# Editing an antibody against the TIM50 FCP1 homology domain

How can an antibody grip a surface where charged and polar side chains lie close to greasy ones? Covering hydrocarbon is generally favorable, but burying a polar group costs energy unless a new partner replaces its water. This problem arises on the FCP1 homology domain of TIM50, a mitochondrial import inner membrane translocase subunit from Gibberella zeae. All structures and binding changes here are computed predictions, unconfirmed by measurement.

Target: TFERPYTLCLSLDDLLIHSEWTREHGWRIAKRPGVDYFIRYLSQYYELVLFTTTPYATGEPVMRKLDPFRLILWPLYREATKFEDGEIVKDLSYLNRDLSKVIIIDTKAKHVRNQPDNAIILDPWKGDKDDKNLVNLIPFLEYI

Starting antibody Fv: VH: QVQLVQSGGGVVQPGRSLKLSCLASGYDFTYYAMNWVKQRPGRGLEWIGRILTASGGTHYNQDFKDRFTISRDKSKNTLYLQMNSLRPEDTAVYYCARVYNIALSDWGQGTLVTVSS VL: DIQMTQSPSTLSASVGDRVTITCKASENVRLRLSWYQQKPGKAPKLLIYGAALLQTGVPSRFSGSGSGTDFTLTISSLQPDDFATYYCGQTASLPRTFGQGTKVEVK

In silico complex, binder last:
């Protein structure tokens, strides 16, 4: 029998993409440098889950373009989050997984406060095209 | 600037109780788990337990479960350790610590508890 | 419970030396291994999290390596400020456990 794979939950906004409003073009979405490689490479090692506070209607079209081969097999949008004490929470108990085998990466600690022991909090990406921090995270994640 | 300021220690007789406090500032208290760690003089670190500050859910090291209780007051950003039926081997420095990025990233200054007749 | 075993227990070294401390876990702890420094009368200070990631404000002479059960903390060129006791700790399972400590002292 095979050991069950580890689960890696990823936020969307300011982790994989960055959104900006412009007067000329409305909302514009930038992909973080290296995100295509990040998703493709880590899909070989993890069950990839999207867990975002972005609503389904907004996020699903973005994910079709960002991840056209559905390497992130289980996309969870705002509709899968809980609202507790006036704030959105990405409750990992929703995954129905052994939490000792789950990591979530987010940019806001408030989202992950129900299972803070499973969380890696990173600085938000604000569109720097020279960013290498996503790719540089890969060697760390290989030790999971 | 995360700060964890501890208080409540002292010298007590065996069999008595003591409640330690850890006042947190510089971050959103309910977003992170808080831990208590024991260190006997000249000895290593021993984890007592942790509390999920939002829900109040706790988990304890079995060696302490029957005598020690972890609680918190969200409105005061304060973590507590209630220690009952104290024994001489409970003489130690007690630390509170916050988990951030899967590690005990921030530590209080420690509170000495001495259990002596 | 996951047992953490450090070696050596005590290490004598001089300023400028390369210092290596090892930590062995009784079970696979994946990336949830951290290194802490403690000086007498002071609280522990986090140096390395995630086995190899340097905590903000920690000098680059500190590095971590290893995976699974075998981990190493290295100080590439020991400085006077580095004489202290070092602990590894795991957060992979509850209860959280620490190594017994390694005291780095002046030769």
């Amino acid at each position: 029998t095979f050991e069950r794979p580890y689960t890696l939950c990823l936020s969307l906004d300011d982790l994989l993409i960055h959104s900006e409003w412009t007067r000329e073009h409305g909302w514009r979405i930038a992909k973080r440098p290296g995100v295509d490689y990040f998703i493709r490479y880590l899909s070989q090692y993890y069950e990839l889950v999207l867990f975002t506070t972005t609503p389904y209607a907004t996020g699903e079209p973005v994910m079709r373009k960002l991840d056209p081969f559905r390497l992130i097999l289980w996309p969870l949008y705002r509709e899968a989050t809980k609202f507790e004490d006036g704030e959105i929470v990405k409750d990992l108990s929703y995954l129905n997984r052994d939490l000792s085998k789950v990591i979530i990466i987010d940019t806001k600690a408030k989202h992950v406060r129900n299972q803070p022991d499973n969380a890696i909090i990173l600085d938000p990406w604000k569109g720097d095209k020279d960013d290498k921090n996503l790719v540089n995270l890969i060697p760390f994640l290989e030790y999971i | 600037q995360v700060q964890l300021v501890q208080s409540g220690g002292g010298v007590v007789q065996p069999g008595r109780s003591l409640k330690l406090s850890c006042l947190a500032s510089g971050y959103d208290f309910t977003y992170y788990a808080m831990n208590w760690v024991k260190q006997r003089p000249g000895r290593g670190l021993e984890w007592i337990g942790r509390i999920l500050t939002a829900s109040g859910g706790t988990h304890y090291n079995q060696d302490f479960k029957d005598r020690f209780t972890i609680s918190r007051d969200k409105s005061k950003n304060t973590l507590y350790l209630q220690m009952n039926s104290l024994r001489p081997e409970d003489t130690a420095v007690y630390y509170c610590a916050r988990v951030y990025n899967i590690a005990l990233s921030d530590w209080g200054q420690g509170t000495l508890v001495t259990v002596s007749s | 419970d996951i047992q953490m075993t450090q070696s050596p227990s005590t290490l004598s070294a001089s300023v400028g030396d390369r210092v290596t401390i090892t930590c062995k876990a009784s079970e696979n702890v994946r990336l949830r291994l951290s290194w802490y420094q403690q000086k007498p009368g002071k609280a522990p200070k986090l140096l390395i999290y995630g086995a190899a990631l340097l905590q903000t404000g920690v000098p680059s002479r500190f590095s971590g390596s290893g995976s699974g059960t075998d981990f190493t903390l290295t100080i590439s060129s020991l400085q006077p400020d580095d004489f202290a006791t070092y602990y590894c700790g795991q957060t992979a399972s509850l209860p959280r456990t620490f190594g017994q400590g390694t005291k780095v002292e002046v030769k």

Numbering is sequential along each chain. Antibody residues are marked heavy or light; all others belong to the target. Each variant is built from, and compared with, the incumbent, the best design so far.

## Heavy A33S

What does adding a hydroxyl in CDR-H1 do?

Result: The variant is predicted to bind much more tightly and becomes the incumbent. Alanine only grazes target P116 and D117, whereas serine hydrogen-bonds to D117, and heavy V99 now packs against that aspartate too. A small donor seems well matched to this carboxylate.

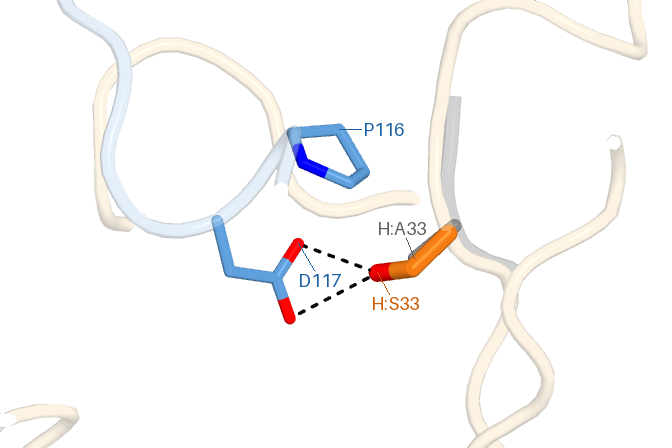
Heavy A33S beside target P116 and D117, with the old side chain gray, the new one orange and target residues blue. Only one of the repeated predictions is pictured each time, with dashes for its possible hydrogen bonds; the text follows the consensus of the predictions, so the two can differ.

## Light L53M

How does a more flexible hydrophobic side chain fare in CDR-L2?

Result: Predicted binding is essentially unchanged, so leucine stays. Both side chains rest against target F140, which apparently accepts either shape.

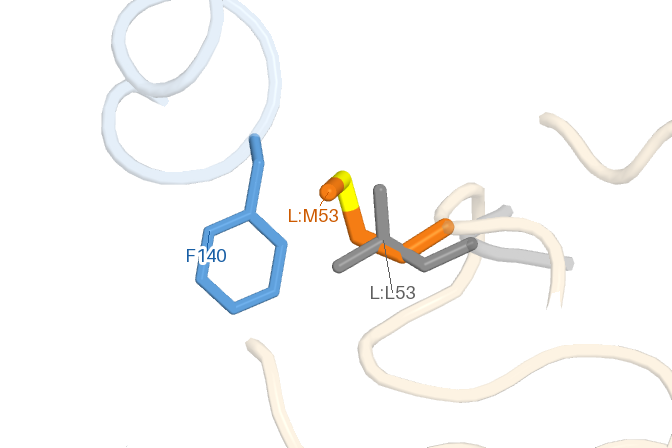
Light L53M beside target F140.

## Heavy L52A, heavy Y100Q and light A92L

What follows from shrinking residues in CDR-H2 and CDR-H3 while enlarging one in CDR-L3?

Result: The variant is predicted to bind about as well, and the incumbent stands. Heavy 52 goes from packing on target P116 to brushing it and N114, heavy 100 loses target I121, and light 92 still only skims target S100. Either the lost packing matters little, or new contacts, from heavy R50 to D117 and light R30 to Y143, compensate.

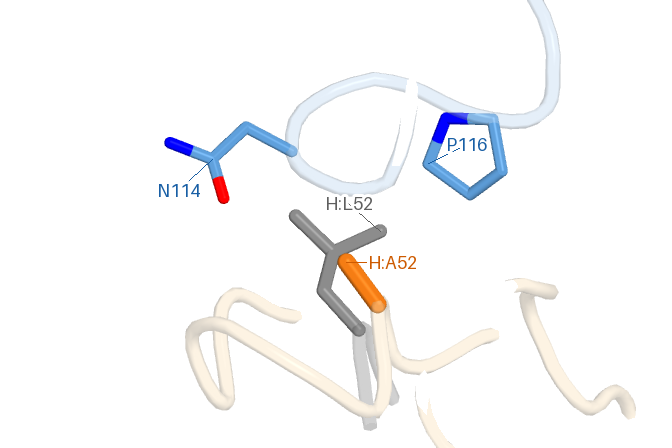
Heavy L52A beside target N114 and P116.

## Heavy S33P

What happens with proline at this CDR-H1 position?

Result: The variant is predicted to bind far more weakly, and serine stays. No reliable pose emerges, so the explanation is tentative: proline cannot donate serine's hydrogen bond to target D117, and its ring may distort the loop.

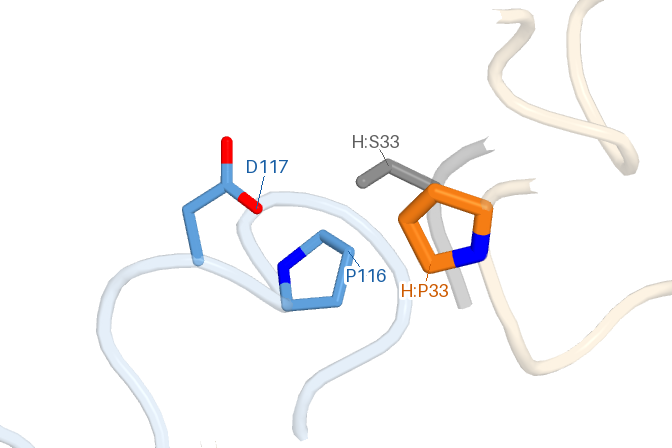
Heavy S33P with target P116 and D117.

## Heavy S33Y, light R30V and light L31V

How does a larger hydroxyl-bearing residue in CDR-H1 combine with two valines in CDR-L1?

Result: Weaker binding is predicted, and the edits are dropped. Tyrosine lies against target P116 and D117 without serine's hydrogen bond. Light V30 keeps target Y6 and I144 but loses arginine's bond to the I144 backbone. Light V31 retains F140 and trades L141 for I144. The missing hydrogen bonds are plausible causes, though no edit is isolated.

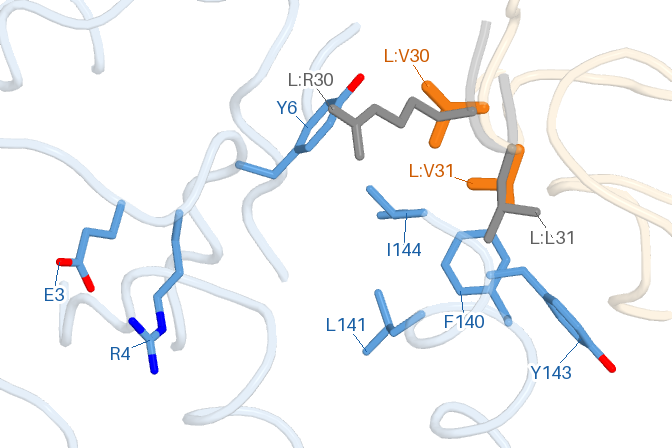
Light R30V and L31V with target E3, R4, Y6, F140, L141, Y143 and I144.

## Heavy Y100T, light N28S and light R30I

What comes of threonine in CDR-H3 with serine and isoleucine in CDR-L1?

Result: Predicted affinity holds level, leaving the incumbent in place. Heavy 100 again lets go of target I121, and light 28 loses a faint touch on I144. Light I30 packs on Y6 and I144 without the backbone bond, while light R32 gains one to target S100. Neither the tyrosine nor the replaced arginine appears indispensable.

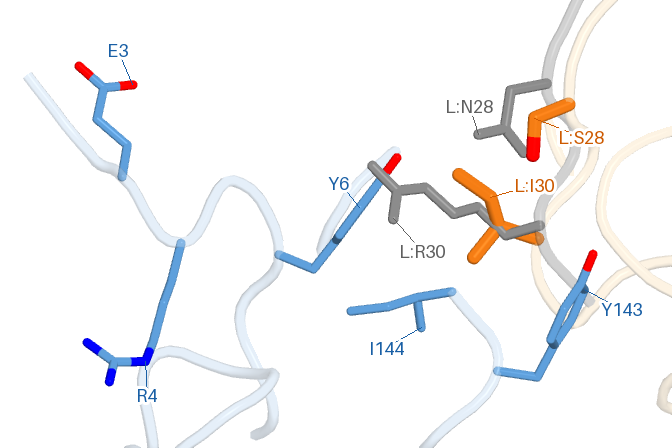
Light R30I and N28S with target E3, R4, Y6, Y143 and I144.

## Heavy Y32E

What is the effect of exchanging a CDR-H1 ring for an acid?

Result: This variant is predicted to bind more weakly and is set aside. Tyrosine covers target A109, while glutamate merely brushes P116; light S67 also loses target Y143. A carboxylate is probably a poor substitute for a ring against alanine's methyl group.

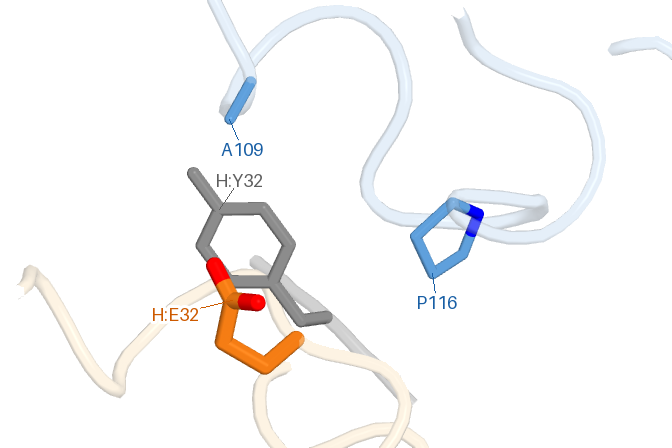
Heavy Y32E with target A109 and P116.

## Heavy I102Q

How does an amide compare with branched hydrocarbon in CDR-H3?

Result: The variant is predicted to bind more weakly, so isoleucine remains. Glutamine gives up packing on target I120 for a hydrogen bond to the N118 backbone. That bond apparently fails to repay the lost hydrophobic contact.

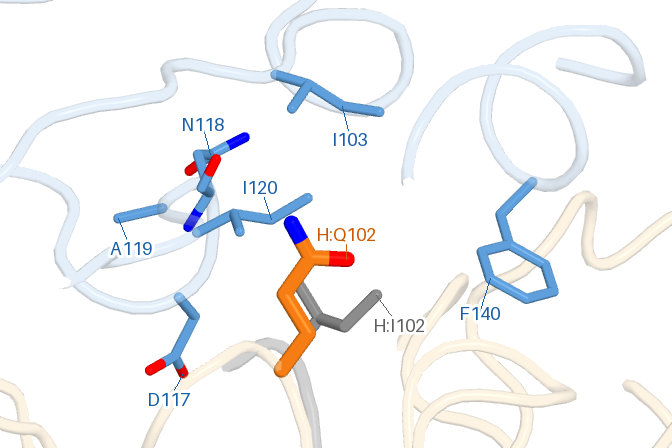
Heavy I102Q with target I103, D117, N118, A119, I120 and F140.

## Light A92V

What does slightly more bulk in CDR-L3 do?

Result: Little changes in predicted binding, and alanine is kept. Valine packs on target S100, which alanine scarcely reaches, and light R32 gains I103. Hydrocarbon against a small polar residue may simply offer little.

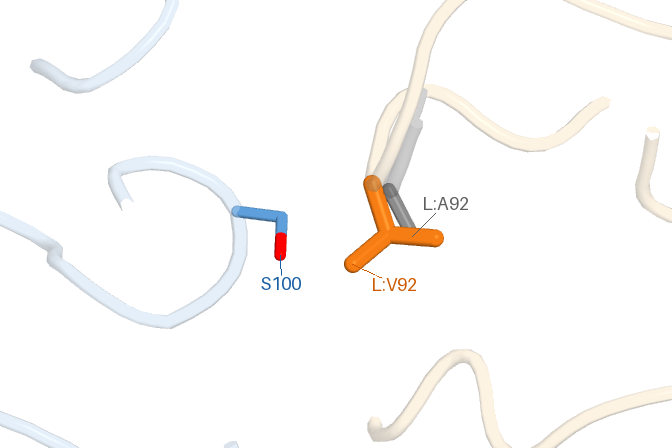
Light A92V beside target S100.

## Light A52I

What does a larger aliphatic residue do in CDR-L2?

Result: The variant is predicted to bind more tightly and takes over as incumbent. Alanine has no lasting target contact, but isoleucine reaches F140 and Y143. Covering these aromatic helix residues likely explains the gain.

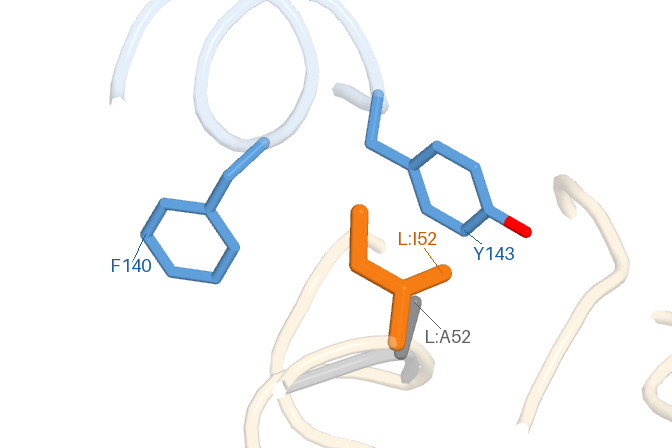
Light A52I with target F140 and Y143.

## Heavy Y31D, Y32F and S55T

How do aspartate and phenylalanine in CDR-H1 fare alongside threonine in CDR-H2?

Result: Tighter binding is predicted, and all three edits enter the incumbent. Heavy 31 gives up a hydrogen bond to target E87, keeps A109 and K110, and turns packing on R113 into a salt bridge. Heavy F32 still covers A109, while heavy T55 reaches N114, which serine does not. Elsewhere, heavy I102 gains I144 and light N28 bonds to Y143. An acid suits this basic patch, but the credit cannot be divided.

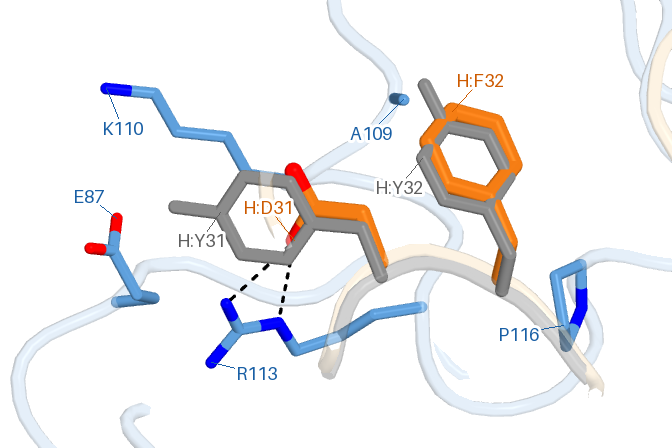
Heavy Y31D and Y32F with target E87, A109, K110, R113 and P116.

## Heavy I102F

What happens with an aromatic ring in CDR-H3?

Result: The variant is predicted to bind about as tightly, so the incumbent stays. Phenylalanine keeps target I120 and I144 and swaps F140 for N118. Taken with the glutamine variant, this suggests that hydrophobicity matters more here than exact shape.

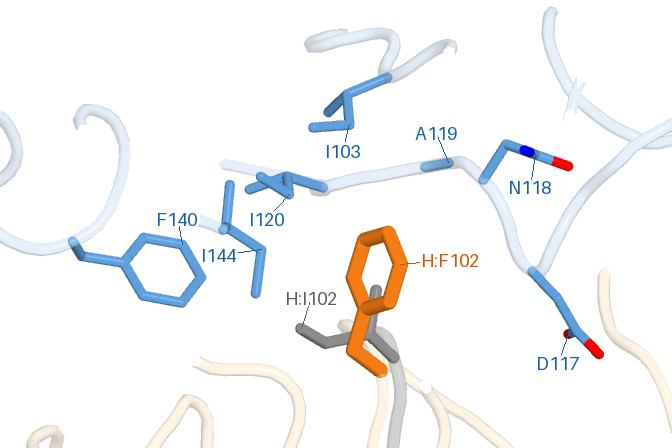
Heavy I102F with target I103, D117, N118, A119, I120, F140 and I144.

## Heavy T30S, heavy N101G and light I52E

What follows from trimming CDR-H1 and CDR-H3 while adding an acid to CDR-L2?

Result: The variant is predicted to bind much more weakly and is discarded. Heavy 30 loses its hydrogen bond to target R113. Glycine bonds to I121 backbone to backbone, but lacks asparagine's packing on I120. Light E52 leaves F140 and just grazes P139. The pose shifts: heavy D31 and F32 leave A109, while heavy D28 and D31 form salt bridges with target K108. Lost hydrophobic packing may contribute, but the edits are inseparable.

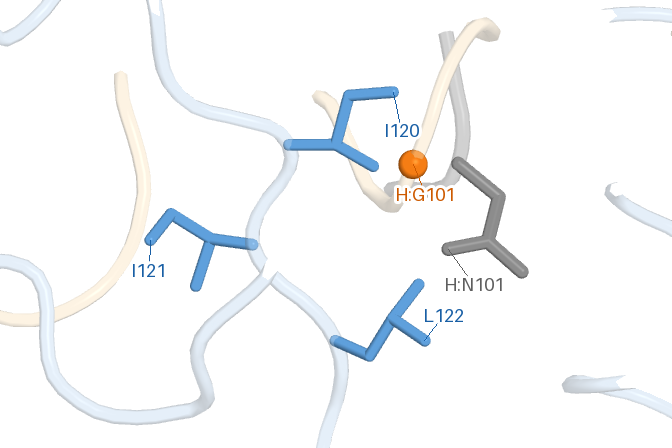
Heavy N101G with target I120, I121 and L122, the old binder laid onto the new pose.

## Heavy L52G, heavy T55R and light L31I

How do glycine and arginine in CDR-H2 combine with a leucine isomer in CDR-L1?

Result: Binding is predicted to weaken, so nothing is carried forward. Glycine abandons target P116. Arginine keeps N114 and forms salt bridges with E84 and D91, but sits near the like-charged K82. Light I31 preserves packing on F140, Y143 and I144, so suspicion falls on the heavy edits, perhaps through repulsion or a looser loop.

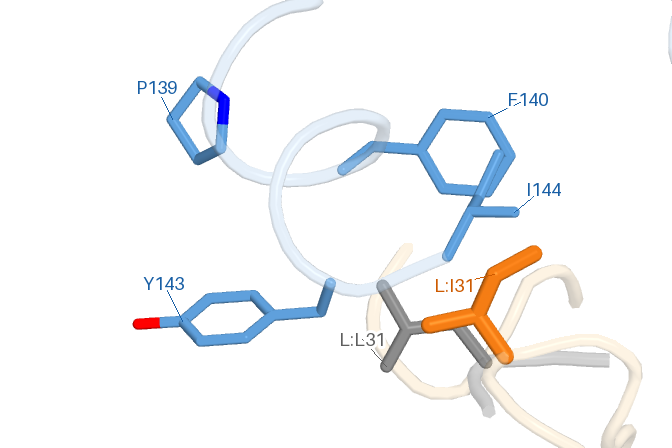
Light L31I with target P139, F140, Y143 and I144.

## Heavy T30Q, heavy L52Y and light L31I

What if that light edit instead accompanies larger residues in CDR-H1 and CDR-H2?

Result: Predicted binding is comparable, and the incumbent is retained. Glutamine loses threonine's hydrogen bond to target R113, but heavy D28 gains a salt bridge there. Tyrosine covers P116 and adds D117, and light I31 again matches leucine's contacts. This supports, without proving, a heavy-chain cause for the previous variant's decline.

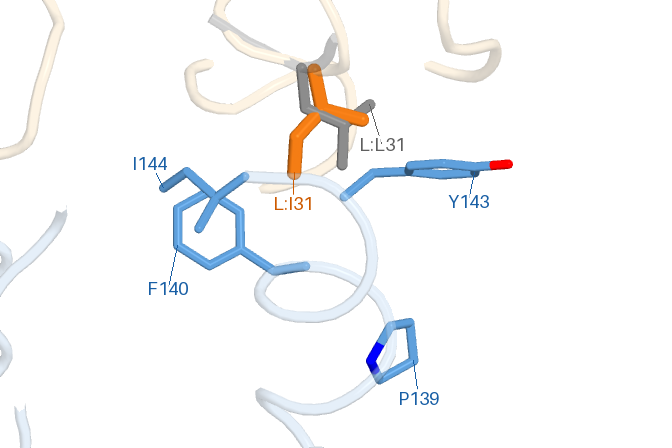
Light L31I in this variant, beside target P139, F140, Y143 and I144.

## The final design

The best design carries heavy Y31D, Y32F, A33S and S55T with light A52I. It is predicted to bind far more tightly than the start, with a confidently modelled interface.

Final sequence: VH: QVQLVQSGGGVVQPGRSLKLSCLASGYDFTDFSMNWVKQRPGRGLEWIGRILTATGGTHYNQDFKDRFTISRDKSKNTLYLQMNSLRPEDTAVYYCARVYNIALSDWGQGTLVTVSS VL: DIQMTQSPSTLSASVGDRVTITCKASENVRLRLSWYQQKPGKAPKLLIYGAILLQTGVPSRFSGSGSGTDFTLTISSLQPDDFATYYCGQTASLPRTFGQGTKVEVK

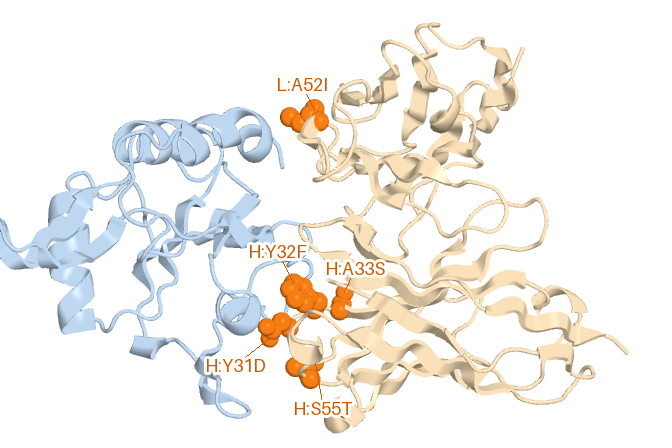
The final complex, with the target pale blue, the binder pale orange and side chains that differ from the start as orange spheres.

## What this target wants

The predictions favor a small hydrogen-bond donor at heavy 33, joining heavy R50 and light R96 around target D117. They favor hydrophobic side chains at light 31, 52 and 53 against the F140 helix, and at heavy 102 against I120, beside heavy N101's bond to the I121 backbone. A ring at heavy 32 suits A109, and an acid at heavy 31 suits R113, though the acid is tested only alongside other edits.

Heavy 100 and light 92 appear tolerant. The predictions disfavor proline at heavy 33, glutamate at heavy 32 and glutamine at heavy 102. On evidence from combined edits, they also caution against bulk at heavy 33, an acid at light 52, glycine at heavy 52 or 101, and arginine at heavy 55.